Student: What surface does the binder cover on this target, a bacterial IPT/TIG domain-containing protein? Here are the sequences.

Target: MDFVLTSGDQAVFNPGFAPAIVVAPAGVLTGSGSATVSGLPVCVQGDEVSVVVTAAYTTPTFPQPGAGILTITGLAPDQVATMSTSGGRPVLLKGSTFQARMQVVAPASNPSSVDTVPVYSGAGTFITSNTVTRAG

Starting binder: QPTVRATVTRDGDMTRATVEYGDDSFTLLAPAGTPIEIRWDDAARRATMTVDDNPMALDLDADGDAPRVTAPDDARVVRIQ

A model of the two together, with the target as the first chain:
């Protein structure tokens, strides 16, 4: 049981994608549920796939920034309702921490070379303006 | 054709409200005594649930009757058409 996520709620990626440090704006969820909270569609499982955020990154070896694409790769069990569905899919909840990845699209560099790591793994959290409606 | 069914039960110091339609279910938890209002708009075929001034609307395309509401005597539930 936790606060229901709605369209427009934010996905905030932690900066630590070790060994990379990531700088990015919050991502925005697009809710596709049939129910609404304050006129905004609820988010359902699968809606987290719509979060795609461009990020800058560095590593200790590659201090000249590169760029990547952040996505959510897995939800925690407390982020998926077990007793609420909308459109046949479980409702999303604020919960704890989701799993994330950054796909490198422009490698970070140093004067001699470039980063050859294609993907970094990380995590993040949801932020919602919903402070009232909880579902389970 | 599915009928919208709302069931309100007590779960400790919480009120549990479940709205069912077809294969969908939406279960909310609110503190005991929290106003819960369920409305049905026959023209729009739309059920609306409001919890403590935070409106929640369920956009349901139902061909059935207005929502059926089941609540214990001490629940604060208002059904409006």
């Amino acid at each position: 049981m936790d606060f229901v996520l709605t369209s427009g709620d934010q996905a905030v990626f932690n900066p630590g994608f070790a060994p990379a440090i990531v700088v990015a704006p919050a991502g925005v969820l697009t809710g596709s549920g049939s129910a609404t909270v304050s006129g905004l569609p609820v988010c359902v499982q699968g809606d987290e796939v719509s979060v795609v955020v461009t990020a800058a990154y560095t590593t200790p070896t590659f201090p000249q920034p590169g760029a990547g694409i952040l996505t959510i790769t897995g939800l925690a069990p407390d982020q998926v309702a077990t007793m609420s569905t909308s459109g046949g899919r479980p409702v999303l909840l604020k919960g704890s921490t989701f799993q994330a990845r950054m796909q490198v699209v422009a490698p970070a560099s140093n004067p001699s070379s470039v980063d050859t790591v294609p993907v970094y793994s990380g995590a993040g959290t949801f932020i919602t303006s919903n402070t009232v409606t909880r579902a389970g | 054709q599915p009928t919208v069914r709302a069931t309100v039960t007590r779960d400790g110091d919480m009120t549990r409200a479940t709205v069912e339609y077809g294969d969908d279910s939406f279960t909310l938890l609110a503190p005991a005594g929290t106003p819960i209002e369920i409305r049905w708009d026959d023209a729009a075929r739309r059920a609306t649930m409001t919890v403590d001034d935070n409106p929640m609307a369920l956009d349901l395309d139902a061909d059935g009757d207005a929502p059926r509401v089941t609540a214990p005597d001490d629940a604060r539930v208002v059904r409006i058409q």

Tutor: It covers a patch made of loops. Binder strand 3 makes backbone hydrogen bonds to the target's T85, R134 and G136, while strand 6 pairs with the target's T36 and S38. Every structure and binding effect here is predicted by a model, and none is an experimental measurement.

Student: How does the binder fare with D24E+L29F+N54Q+A57T?

Tutor: This mutant ranks better and becomes the incumbent. On strand 3, F29 keeps leucine's contact with target M1, and its larger ring also reaches M83, A135 and G136. E24 trades a hydrogen bond to target T85 for bonds to S34 and S86. On strand 6, Q54 adds contact with target V37, while T57 keeps the backbone bond to T36. Fuller packing may help, but no swap can be credited alone.

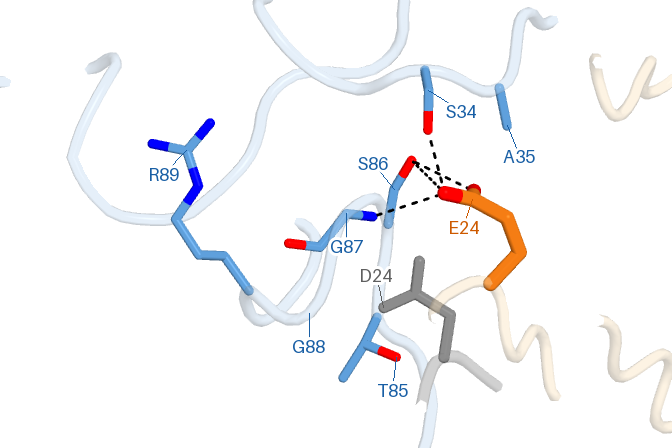
D24E near target S34, T85, S86 and G87, with the old side chain gray, the new one orange and target residues blue. Here and below, any dashes link polar atoms that lie close in one sampled model; some don't hold up in repeat predictions, and the text doesn't count them.

Student: What about L28R+P55Y+L58F+D59E?

Tutor: It ranks far worse, and no reliable complex emerges. In the incumbent, L28 rests against target A135, a small nonpolar group that probably suits arginine poorly. P55 bonds to target S38 through its backbone, L58 only grazes A35, and D59 has no lasting partner. The cause is unresolved.

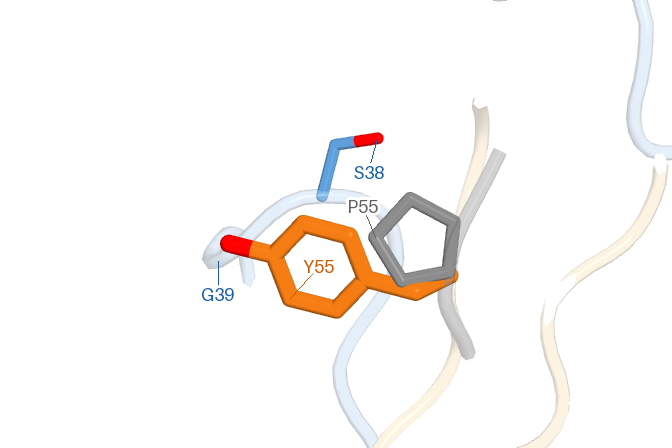
P55Y beside target S38 and G39.

Student: And R16K+F26V+F29L+P55E?

Tutor: These swaps are expected to reduce affinity. V26 only brushes target M83 and S84, whereas phenylalanine lies against A35, S86 and V91. L29 retains just M1, and E55 loses the backbone bond to S38 while gaining one to T133. Position 16, on strand 2, has no stable contact either way. Losing both aromatic rings plausibly leaves nonpolar surface uncovered.

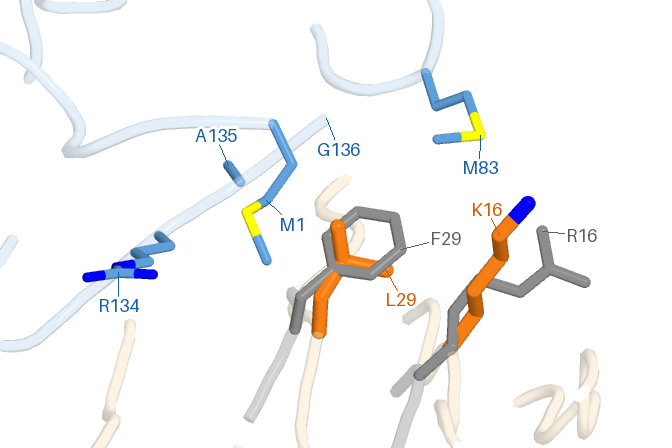
F29L and R16K, with target M1, M83, R134, A135 and G136.

Student: What does L28E+Q54H do?

Tutor: The mutant is predicted to bind far worse. E28 loses leucine's contact with target A135. H54 still meets V132 but gives up glutamine's hydrogen bonds to S38 and T133, and neighboring P55 loses its backbone bond. A rigid ring may be unable to place its polar atoms where the flexible amide does.

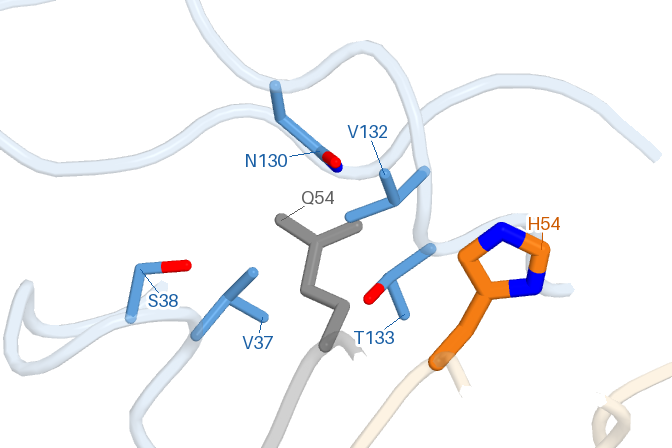
Q54H among target V37, S38, N130, V132 and T133.

Student: Suppose the binder takes F29N+Q54V.

Tutor: It ranks far worse, with no trustworthy placement on the target. Judging from the incumbent, small, polar asparagine would replace a ring lying against target M1 and M83, and valine's side chain cannot make glutamine's hydrogen bonds. Either loss could matter.

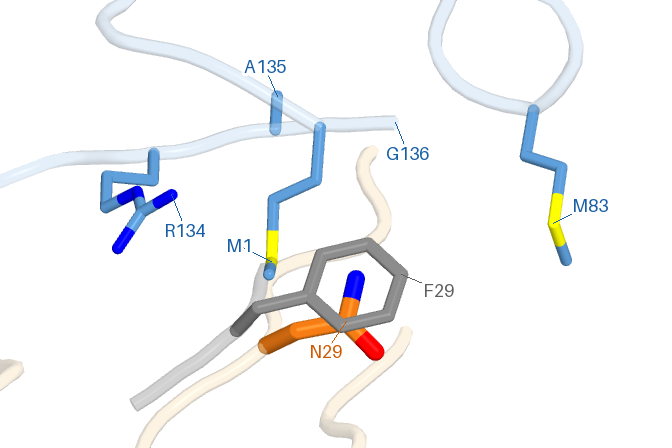
F29N with target M1, M83, R134, A135 and G136.

Student: Where does F26M+F29R+Q54N+P55R land?

Tutor: Its predicted binding is far worse, and the binder's position is uncertain. Both of these phenylalanines give up their rings, and R29 would bring a charge near the target's methionines. N54 is the starting residue, so it is compatible with a modelled complex in that setting.

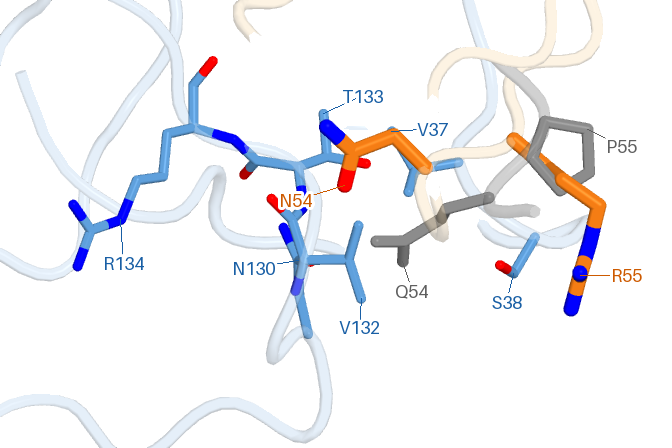
Q54N and P55R laid onto the incumbent's pose, near target S38, V132 and T133.

Student: How about E24F+D59E?

Tutor: This pair ranks worse. F24 contacts target A35 and S86 but cannot make glutamate's hydrogen bonds to S34, S86 and G87. Binder F26 also shifts from A35 toward V4, S84 and A135. Position 59 has no regular partner either way, so the lost polar bonds are the likelier cause.

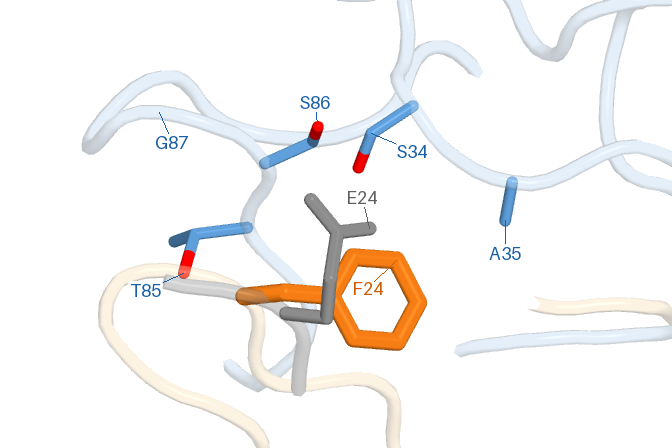
E24F beside target S34, A35, S86 and G87.

Student: What happens with T27L+P55D?

Tutor: Affinity is expected to drop. On strand 3, L27 still touches target M83, but lacks the hydroxyl that lets threonine bond to that residue's backbone. Binder F29 also slips away from M83 and G136. D55 keeps the backbone bond to S38, though losing proline's rigidity could contribute.

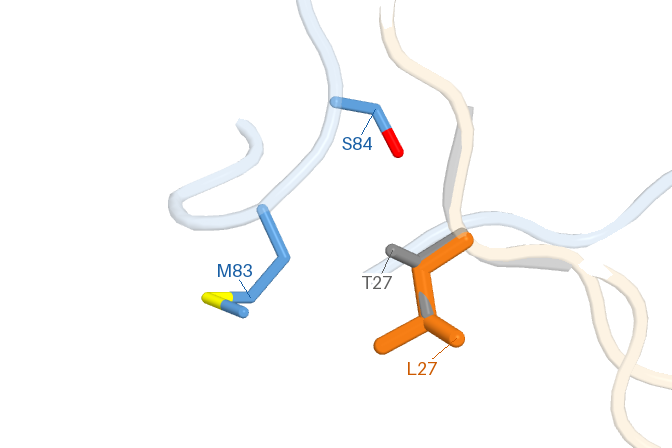
T27L next to target M83 and S84.

Student: And the combination R16E+L28Q+L58E+D59Q?

Tutor: It ranks far worse and yields no dependable complex. Positions 16 and 59 have no persistent target contacts to lose. The leucines, however, lie by target A135 and A35, and polar or charged replacements probably suit those alanines poorly.

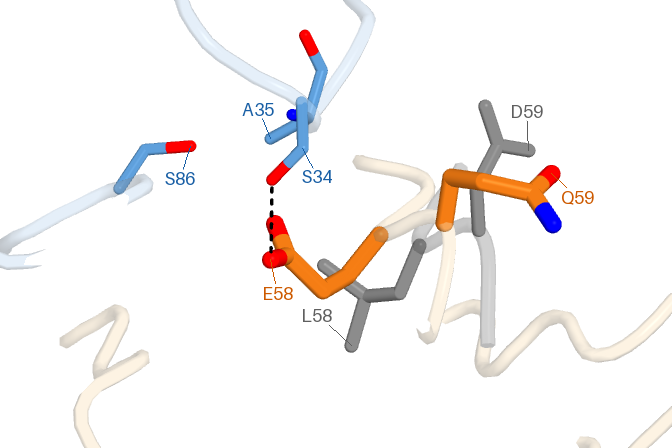
L58E and D59Q near target S34, A35 and S86.

Student: What comes of E24K+F26E+F29Y+Q54M?

Tutor: The binder is predicted to bind far worse, with its placement unresolved. E26 would put a charge against target A35 and V91, K24 cannot accept hydrogen bonds as glutamate does, and M54 lacks the amide. Amid all that, tyrosine at 29 cannot be judged separately.

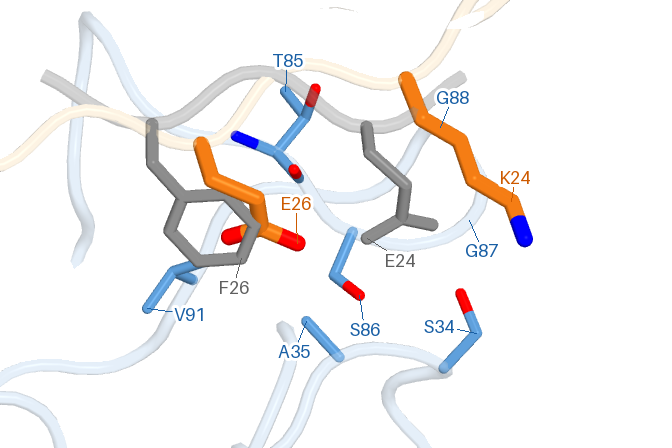
F26E and E24K laid onto the incumbent's pose, near target S34, A35, S86 and V91.

Student: How does L28S+L58F compare?

Tutor: It ranks worse. F58 meets target A35 more fully than leucine, but little S28 only skims R134 and A135. Binder F29 loses contact with G136, and D23, in a loop, loses a backbone bond to G87. The added contact at 58 apparently fails to offset these losses.

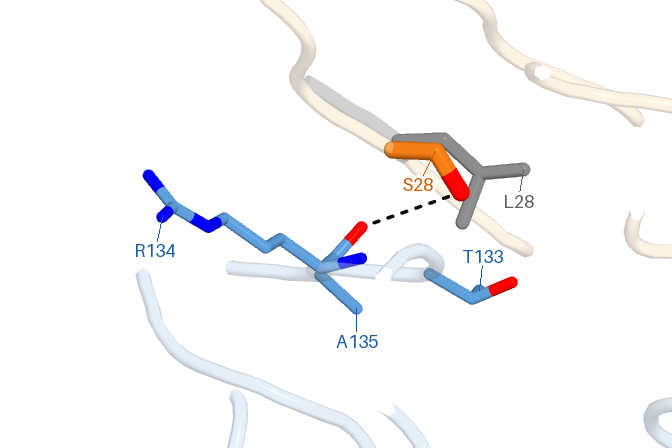
L28S by target T133, R134 and A135.

Student: And with L28I+F29I+P55E+L58A?

Tutor: This mutant is expected to reduce affinity sharply, and no convincing binding arrangement appears. Positions 28, 29 and 58 remain nonpolar, so shape may matter too: isoleucine branches close to the backbone and lacks phenylalanine's broad face for target M1 and M83. The added charge at 55 is another possible cause.

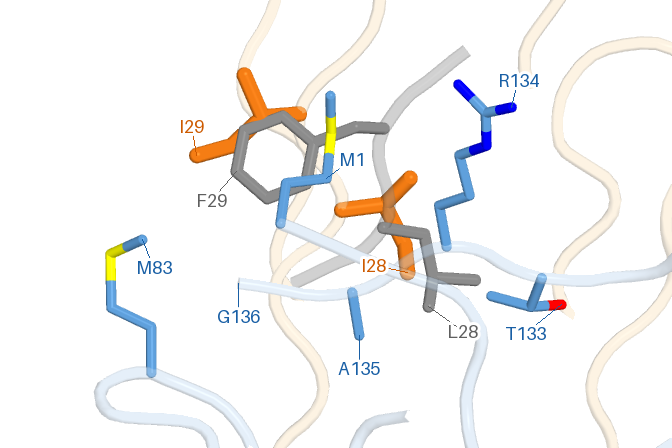
F29I and L28I with target M1, M83, A135 and G136.

Student: What is predicted for M14F+L58I?

Tutor: It ranks better and takes over as the incumbent. On strand 2, F14 lacks methionine's contact with target M1, while I58 grazes A35 just as leucine does. The contacts do not explain the gain.

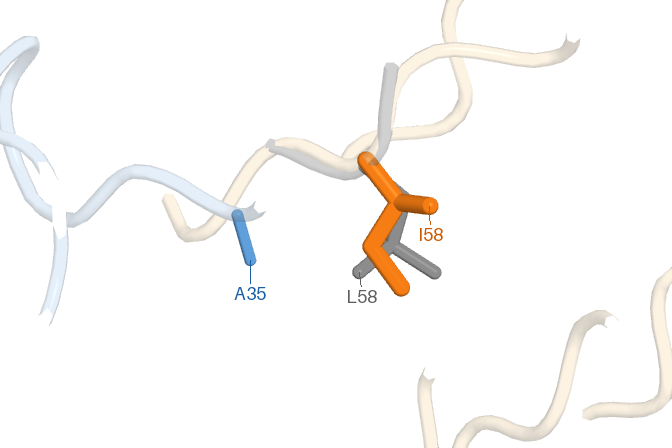
L58I beside target A35.

Student: What about F26W+G64V?

Tutor: The pair is expected to enhance affinity, so it becomes the incumbent. W26 keeps phenylalanine's contacts with target A35, S86 and V91 and extends to V4, V42, S84 and A135. Binder F14 now meets M1 as well. V64 sits in a loop with no stable target contact, so the larger ring filling a mostly nonpolar hollow is the likelier explanation, though it is not isolated.

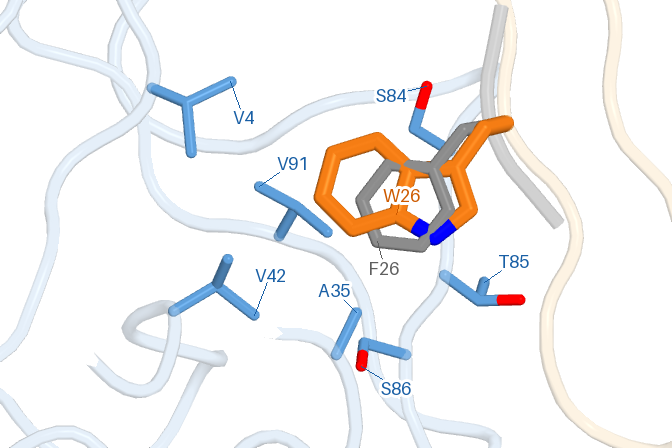
F26W among target V4, A35, V42, S84, S86 and V91.

Student: How does D23N+E24K+F29P+Q54K do?

Tutor: It ranks far worse, without a credible bound structure. Proline lacks the backbone NH that may support position 29's bond to target R134, and it removes the ring. The lysines replace hydrogen-bond partners of S34 and S86 at 24, and of N130 and T133 at 54. D23 bonds through its backbone, so N23 may matter less.

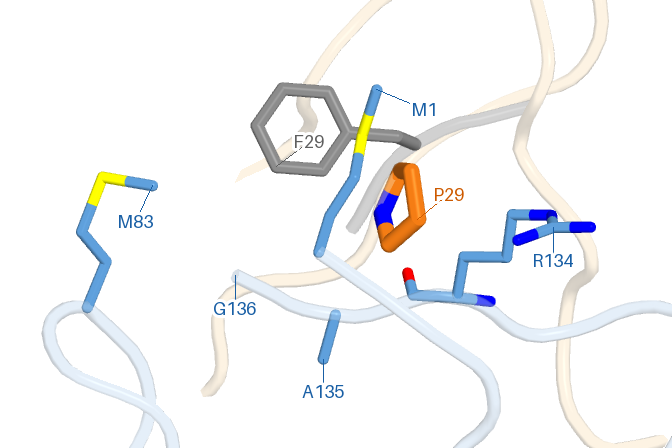
F29P laid onto the incumbent's pose, with target M1, M83, R134, A135 and G136.

Student: And W26L+W40V?

Tutor: It is predicted to bind worse. L26 makes only glancing contact with target A35, V91 and their neighbors, and backbone bonds from binder D23 to G87 and T27 to M83 disappear. This fits a need for bulk at 26. Position 40, on strand 4, has no lasting target contact, but shrinking it could disturb the binder's fold.

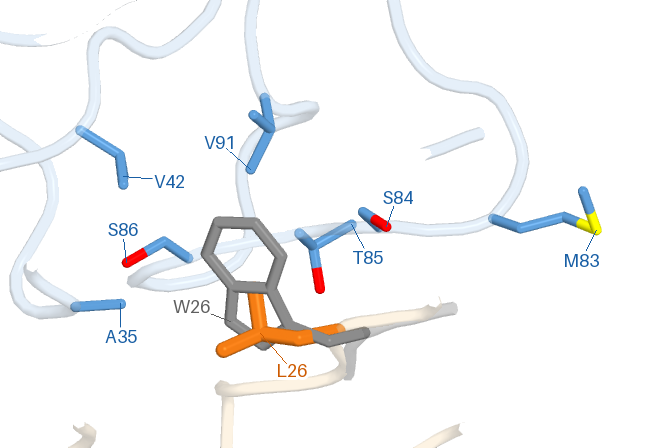
W26L among target A35, V42, M83, S84 and V91.

Student: Which design comes out best overall?

Tutor: The one carrying M14F+D24E+F26W+L29F+N54Q+A57T+L58I+G64V. It ranks far better than the start, and its interface is predicted with confidence.

Final binder: QPTVRATVTRDGDFTRATVEYGDESWTLFAPAGTPIEIRWDDAARRATMTVDDQPMTIDLDADVDAPRVTAPDDARVVRIQ

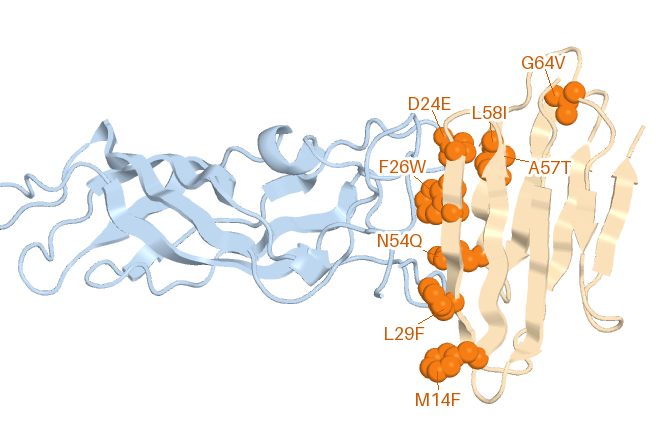
The final complex, with the target pale blue, the binder pale orange and side chains that differ from the start as orange spheres.

Student: So what does this target want from a binder?

Tutor: The predictions favor two strands held by backbone hydrogen bonds, with large nonpolar side chains filling in against the loops. On binder strand 3, they favor tryptophan at 26 for the hollow around target V4, A35, V42 and V91, leucine at 28 against A135, and phenylalanine at 29 across M1 and M83.

Polar groups fit around these: glutamate at 24 for target S34 and S86, threonine at 27 for the M83 backbone, and glutamine at 54 for N130 and T133. On strand 6, P55 and T57 pair with the target's backbone, and isoleucine suits 58, though the reason is unclear.

The predictions disfavor smaller or charged residues at 26, 28 and 29, loss of the hydrogen-bonding groups at 24, 27 and 54, and replacement of P55. Since every mutant combines swaps, each preference remains an inference.